# Minibinder variants against a Geomicrobium GCN5-related N-acetyltransferase

Target, a GCN5-related N-acetyltransferase from Geomicrobium: MVIRKAKVEDARGIAHVHVQSWKTTYWGIVPQTYLDELDETTRTEHWVKIITEVNNTKVATNEEGKIVGFVHYGRSERYAADGQVYALYLLESYQRRGIGAQLLEAAKTEFQRQGWHTYAVEALVDNPSMAFYRNNHPVHYLLSSFTIHGKVLREWVMTFNV

Starting binder: NLEELLELMRRFAEYVRAGDEAKAKEVTAEIEAFLDKNENYIAIIGPDEDEDPSDEEFEKLYGKAALEAKEKGFKIVFVPLPEN

Here is the predicted structure of the unmutated complex.
């Protein structure tokens, strides 16, 4: 398993992981009508722009060079933290193998290079991987809510030391 | 019912400190049920801080998203996260 900085050519693979991971992780949590609308073509276009503008994305690749996971991070604009991990996703078949921890460590290394001491993560309260985040010992929790397709969803916004 | 939310948040903080994921999840569901009935609350758990911060200090401590909620009239509930 290789962790490396994303390239624009990776946008399609990142979009695939993003869409598929939402459909598996949030099945039964996020409204199915929303999940059914997720589109890899549109998401690919978004990832091309994100990677081109500021490349704060790392990917996990298998032995065949397939993208199986990614982390996207940057400066936190809304929370009392220096950095933020905006997305951390793996294909379901690649979960629980330590790859998520490796991707998170890659983001934290960049936060250290920036001289940043804290970072935030948003996670739905029903996220099946909540224990992964709690095992990193958040120092601050904020409970936030939003509505998606008529359903109120809530997130823990967790702050961590780098 | 502020006391009810405060008690739920204290239990959450205790279970998180203890590493008790099952209990943390259970009490989170209770917090959600409370907020479903009492839509104008927002909950913050974190280090123990000054009791009456200015808006500028509040944003530094809790972030822009929390300040925006406070400005919209949400009732803010603070519970310190216990140290080790």
């Amino acid at each position: 398993m290789v962790i490396r900085k994303a390239k624009v050519e990776d946008a399609r693979g990142i979009a695939h992981v993003h869409v598929q991971s939402w459909k598996t992780t949030y099945w039964g949590i996020v409204p199915q009508t929303y999940l059914d609308e997720l589109d890899e073509t549109t998401r690919t276009e978004h990832w091309v722009k994100i990677i081109t503008e500021v490349n704060n994305t790392k990917v996990a690749t298998n032995e065949e060079g397939k993208i199986v996971g990614f982390v996207h991070y940057g400066r936190s604009e809304r929370y009392a933290a220096d950095g933020q991990v905006y997305a951390l996703y793996l294909l379901e078949s690649y979960q629980r193998r330590g790859i998520g921890a490796q991707l998170l460590e890659a983001a934290k290394t960049e936060f250290q290079r920036q001289g940043w001491h804290t970072y935030a993560v948003e996670a739905l309260v029903d996220n099946p991987s909540m224990a992964f985040y709690r095992n990193n010992h958040p120092v601050h929790y904020l409970l936030s809510s939003f509505t998606i397709h008529g359903k109120v969803l809530r997130e823990w916004v967790m702050t961590f030391n780098v | 019912n502020l006391e009810e939310l405060l008690e739920l948040m204290r239990r959450f903080a205790e279970y998180v400190r203890a590493g008790d994921e099952a209990k943390a999840k259970e009490v989170t569901a209770e917090i959600e049920a409370f907020l479903d009935k009492n839509e104008n609350y927002i909950a913050i758990i974190g280090p123990d801080e000054d009791e009456d911060p200015s808006d500028e200090e509040f944003e530094k401590l809790y972030g822009k998203a929390a300040l925006e909620a406070k400005e919209k009239g949400f009732k803010i509930v603070f519970v310190p996260l216990p140290e080790n």

All structures and binding outcomes described here were computed rather than measured.

## T28→V

The T28→V variant's predicted affinity for the target fell sharply from that of the starting binder, the first baseline. T28, in the binder's second helix, had rested against target V125 and W156, and with valine no reliable complex emerged. Valine has nearly the same shape as threonine but lacks the hydroxyl, which suggests that this polar group mattered even between two largely nonpolar partners.

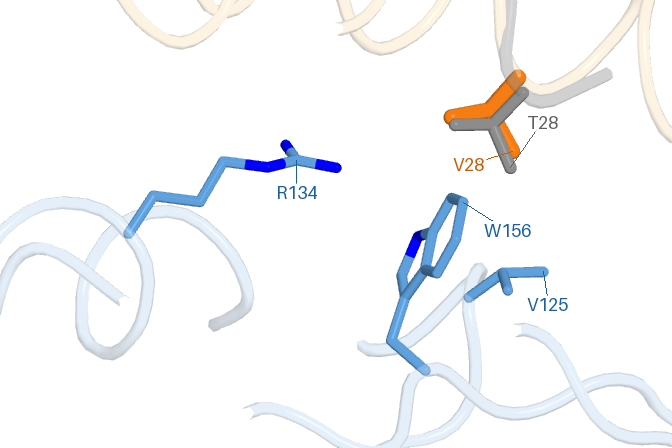
T28→V beside target V125, R134 and W156, with the old side chain gray, the new one orange and target residues blue. Here and below, any dashes link polar atoms that lie close in one sampled model; the description keeps to bonds found in a majority of the models.

## L35→I

L35→I made the binder less sticky toward the target in the model. Further along the second helix, leucine had leaned on target L143 and R154, whereas isoleucine only grazed them. Isoleucine branches closer to the backbone and probably could not fill the same space. A new contact between binder V16 and target R134 did not make up the difference.

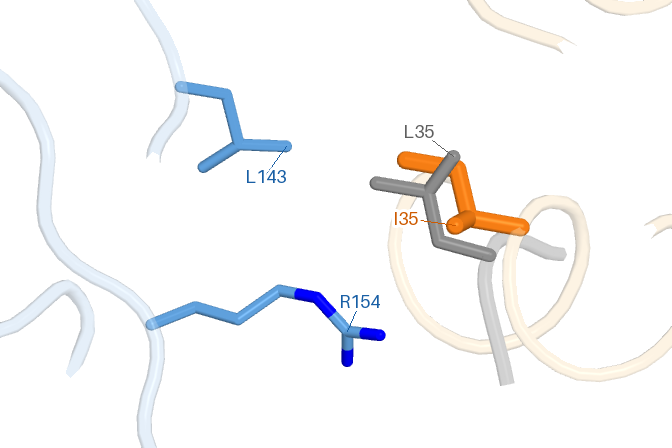
L35→I with target L143 and R154.

## E21→I

The computed effect of E21→I on binding was strongly unfavorable. E21, in the binder's second helix, had lain against A131 and R134 of a target helix and formed a salt bridge with the arginine. The variant could not be placed on the target with confidence. Isoleucine offers nonpolar surface but no negative charge, so the lost pairing was a likely cause.

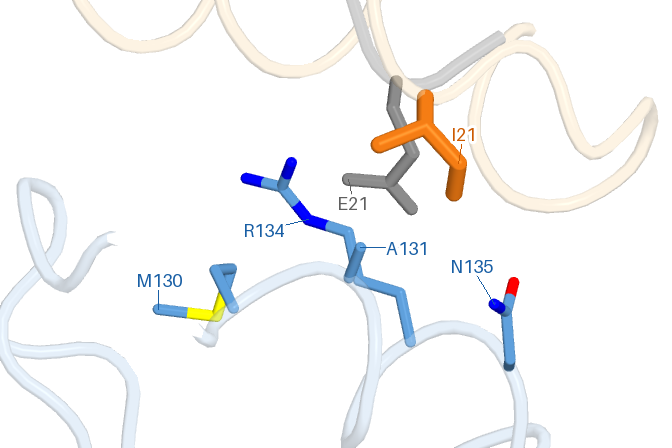
E21→I with target M130, A131, R134 and N135.

## I42→D and P47→G

With I42→D and P47→G together, predicted affinity dropped steeply. I42, in the binder's first strand, had touched target L142, while the loop residue P47 only brushed target V139 and H140. No dependable binding pose was found. Aspartate put a charge where a nonpolar contact had been, and glycine may have loosened the loop, but this variant could not separate the two effects.

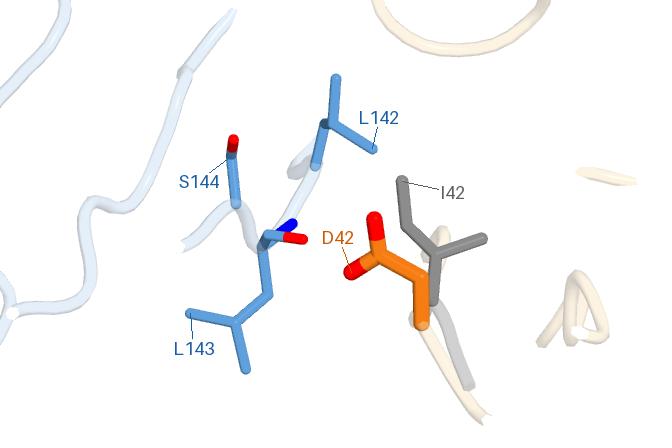
I42→D with target L142, L143 and S144.

## I45→V

I45→V rendered the modelled binder much stickier and became the baseline. Both isoleucine and valine at this first-strand position made a backbone hydrogen bond with target Y141. The changes appeared elsewhere: binder T28 gained a hydrogen bond to target W156, while binder E32 lost its salt bridge with target R154 and binder I42 drew back from target L142.

Valine keeps the branching that suits a strand but is one carbon smaller, which may have let the binder settle differently. The new hydrogen bond also offered a possible reason for the earlier sensitivity of T28.

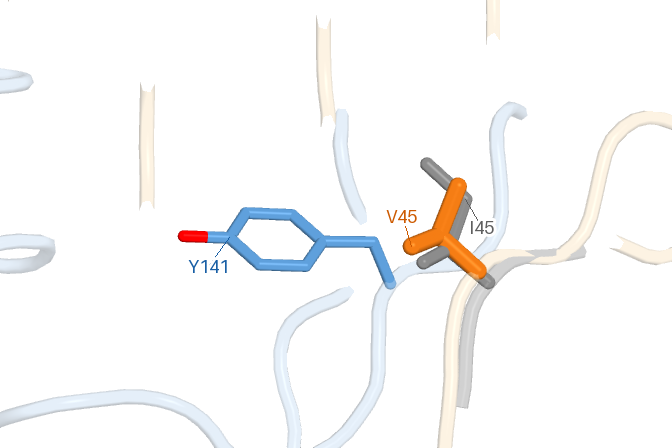
I45→V with target Y141.

## F12→N and I42→L

The pairing of F12→N with I42→L had a strongly unfavorable predicted effect. F12, in the binder's first helix, had nestled among target R134, Y141 and W156, whereas strand residue I42 was by now only marginally in contact with target L142 and L143. The variant gave no trustworthy complex. Trading an aromatic ring for a small amide looked like the more disruptive change, although neither replacement was tested alone.

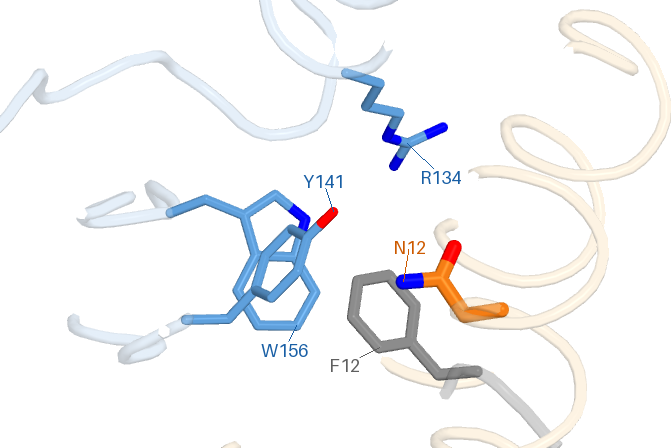
F12→N with target R134, Y141 and W156.

## E68→K

The E68→K variant's computed affinity decreased greatly. E68, in the binder's fourth helix, had formed a salt bridge with R78 in a target loop. Lysine made no lasting contact with the target, and the hydrogen bond from binder T28 to target W156 also disappeared. Placing a positive charge near the arginine may have disturbed the fit beyond the replaced residue itself.

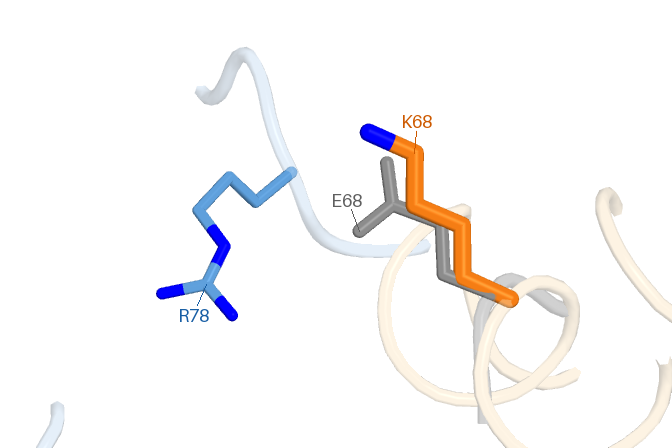
E68→K with target R78.

## I44→K

I44→K left the binder far less sticky in the prediction. I44 sat between the two first-strand residues that hydrogen-bonded to the target's backbone, and its side chain lay against target H140 and L142. With lysine, the binding pose became uncertain. A long, charged side chain was probably hard to accommodate where a compact hydrophobic one had helped join the strands.

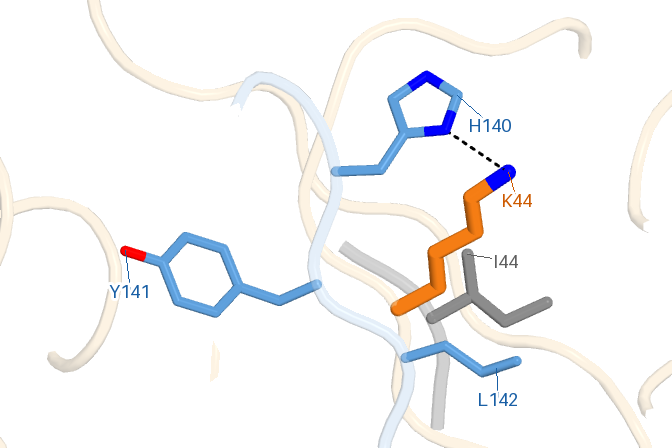
I44→K with target H140, Y141 and L142.

## E68→D

The modelled effect of E68→D was strongly unfavorable. Aspartate kept the negative charge at this fourth-helix position but, being one carbon shorter, scarcely reached target R78, and the salt bridge was lost. Binder E32 regained its bridge with target R154, while binder T28 again lost its hydrogen bond to target W156. Negative charge alone was not enough, and the loss at T28, shared with the lysine variant, may have contributed.

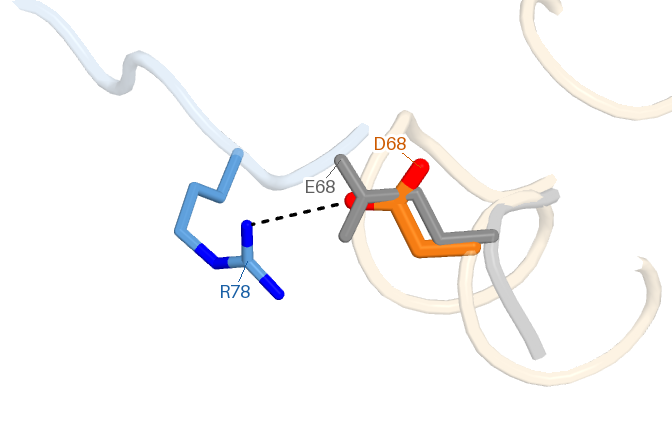
E68→D with target R78.

## P47→G

With P47→G on its own, predicted affinity decreased. Proline in this binder loop had lightly touched target V139 and H140, and glycine kept only a faint contact with H140. Such slight contacts explained little, but glycine may have relaxed a backbone that proline held in shape. The loss was milder than in the variant that also carried I42→D, hinting that aspartate had added its own cost, though the baselines differed.

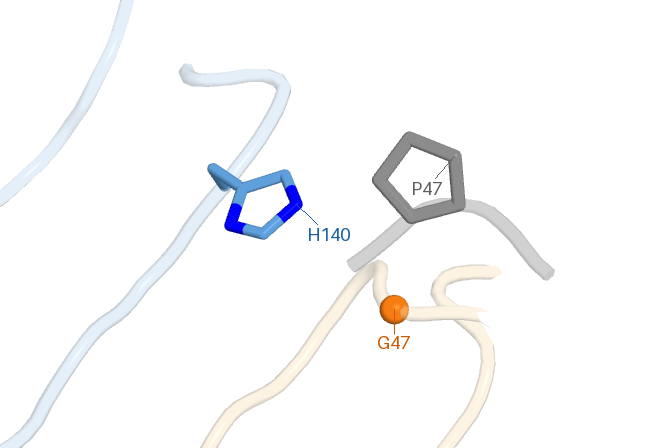
P47→G with target H140, the old binder laid onto the new pose.

## P47→N

P47→N was predicted to make the binder less sticky. Asparagine just skimmed target V139 and no longer reached target H140. Since both a polar side chain and no side chain fell short of proline, the ring's restraint on the loop seemed a better explanation than any particular contact.

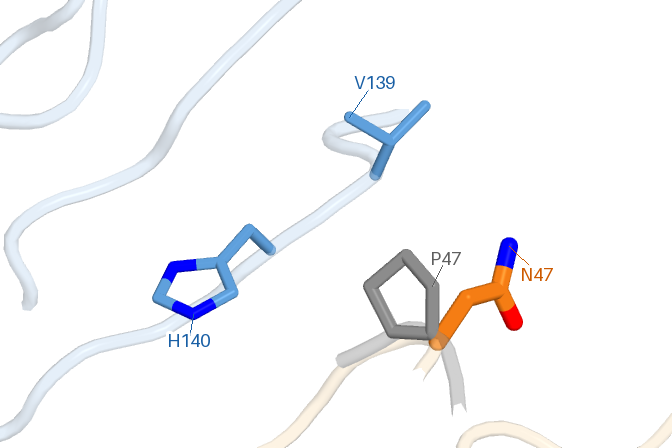
P47→N with target V139 and H140.

## V16→L

V16→L had a strongly unfavorable effect on computed binding. In the baseline, this valine in the binder's first helix met both R134 and Y141 of the target. Leucine stayed against Y141 but lost R134. A larger hydrophobic residue thus reached fewer partners, suggesting that the space suited valine's compact shape.

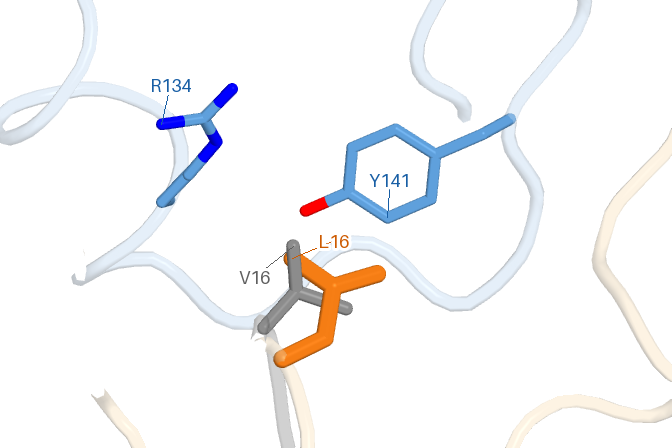
V16→L with target R134 and Y141.

## E14→R and N40→G

The variant carrying E14→R and N40→G gained predicted affinity, and both replacements entered the baseline. Neither binder position, 14 in the first helix or 40 in a loop, had a persistent target contact before or after. Elsewhere, binder E32 recovered its salt bridge with target R154. Altered surface charge or a more accommodating turn could have acted indirectly, but the contacts did not show how, and neither replacement could be credited alone.

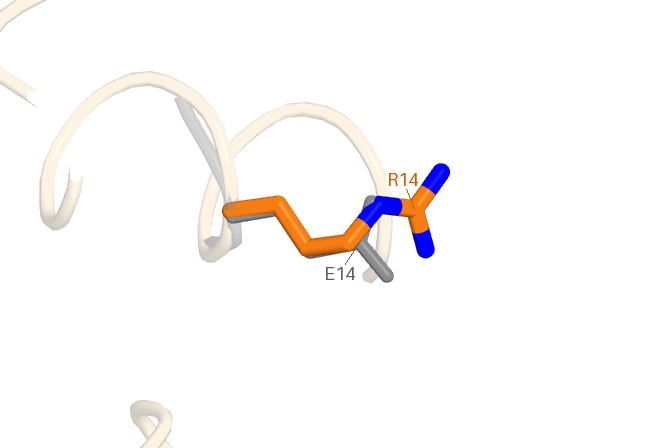
E14→R, with no target residue close enough to be drawn.

## K25→Y and G63→L

Together, K25→Y and G63→L made the modelled binder much less sticky. K25, in the second helix, had been at the fringe of target R134, and the loop residue G63 had skirted target R78, Y79 and A80. No convincing complex was obtained. Either bulky side chain might have crowded the interface, and leucine might also have strained a turn that needed glycine. Their shares of the loss remained unknown.

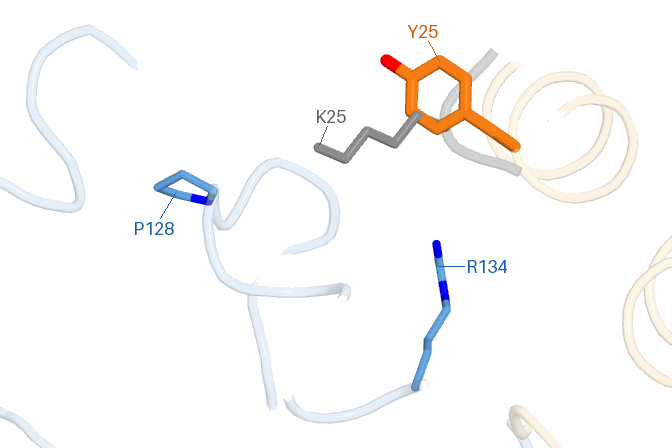
K25→Y with target P128 and R134, the variant laid onto the earlier design's pose.

## Y62→H

The predicted effect of Y62→H was favorable, and it was carried into the baseline. Tyrosine, in the binder's third helix, had lain against target H140 in the starting design but by this stage only glanced off target A80. Histidine formed a hydrogen bond with target H140. Its smaller ring, with nitrogens able to donate or accept a hydrogen bond, apparently suited this polar neighbor better.

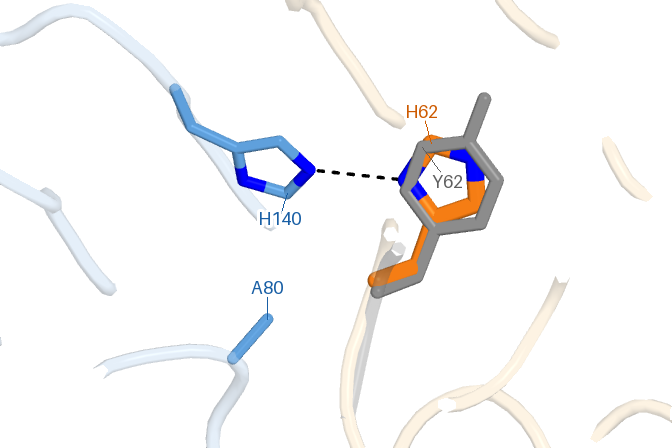
Y62→H with target A80 and H140.

## E68→N

The E68→N variant's predicted affinity was essentially maintained, and the baseline kept glutamate. Asparagine gave up the salt bridge with target R78 and made no stable target contact in its place. The bridge was therefore dispensable in this background, and its loss alone was a poor explanation for the lysine and aspartate results. Those variants had also lost the hydrogen bond from binder T28, and they were built on an earlier baseline, which limited the comparison.

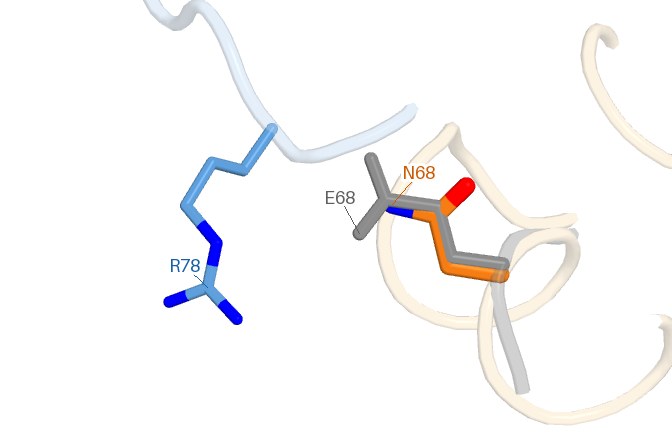
E68→N with target R78.

## E32→R and V45→Y

E32→R with V45→Y rendered the binder far less sticky in the model. E32, in the second helix, had formed a salt bridge with target R154 while lying near the like-charged target D126. Strand residue V45 had rested against target Y141 and bonded to its backbone. The variant had no well-defined pose. Arginine might have complemented D126 but would have faced R154, and tyrosine added bulk where a smaller residue had been favored. Either could have been responsible.

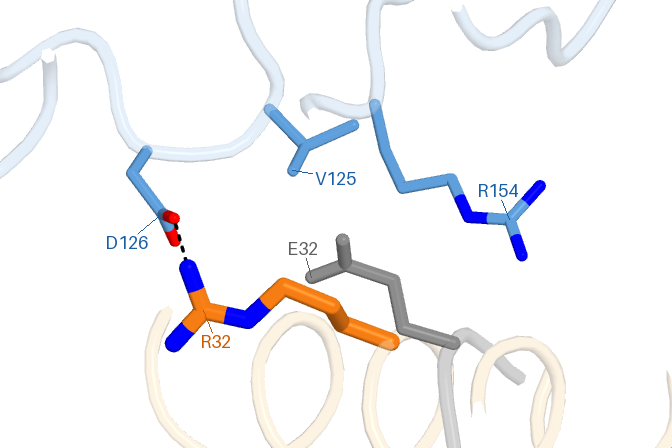
E32→R with target V125, D126 and R154.

## The resulting design

The best design carried E14→R, N40→G, I45→V and Y62→H. It was predicted to bind far better than the starting binder, with a confidently modelled interface.

Final binder: NLEELLELMRRFARYVRAGDEAKAKEVTAEIEAFLDKNEGYIAIVGPDEDEDPSDEEFEKLHGKAALEAKEKGFKIVFVPLPEN

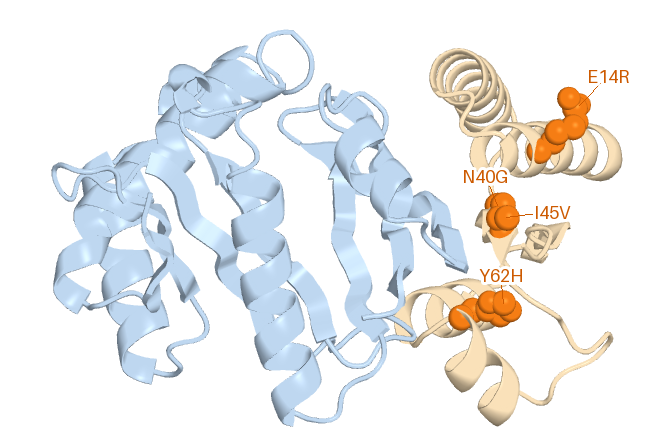
The whole final complex, with the target pale blue, the binder pale orange and side chains that differ from the start as orange spheres.

## What the target wants from a binder

The predictions favored a binder strand paired with the target's, through backbone hydrogen bonds from binder A43 and V45 to target L143 and Y141. They preferred valine to isoleucine at binder position 45, hydrophobic isoleucine to lysine at 44, and proline at 47.

Around target R134, Y141 and W156, the favored binder helices supplied aromatic F12, compact V16 and T28, whose hydroxyl could bond to W156. Binder L35 lay against target R154. Acidic side chains met the target's arginines: binder E21 paired with R134, and binder E32 and D36 with R154. Of these acids, only E21 was replaced alone, at a large predicted cost.

Histidine at binder position 62 was favored as a partner for target H140. Binder K64 and A65 held target R78 through backbone hydrogen bonds, and position 68 accepted glutamate or neutral asparagine, while lysine and aspartate fared poorly.

The predictions argued against nonpolar replacements at binder positions 21 and 28, a charge at 44, and seemingly mild swaps to leucine at 16 or isoleucine at 35. Asparagine at 12, aspartate or leucine at 42, arginine at 32 and added bulk at 25, 45 or 63 were disfavored only in pairs, so those cautions were less certain.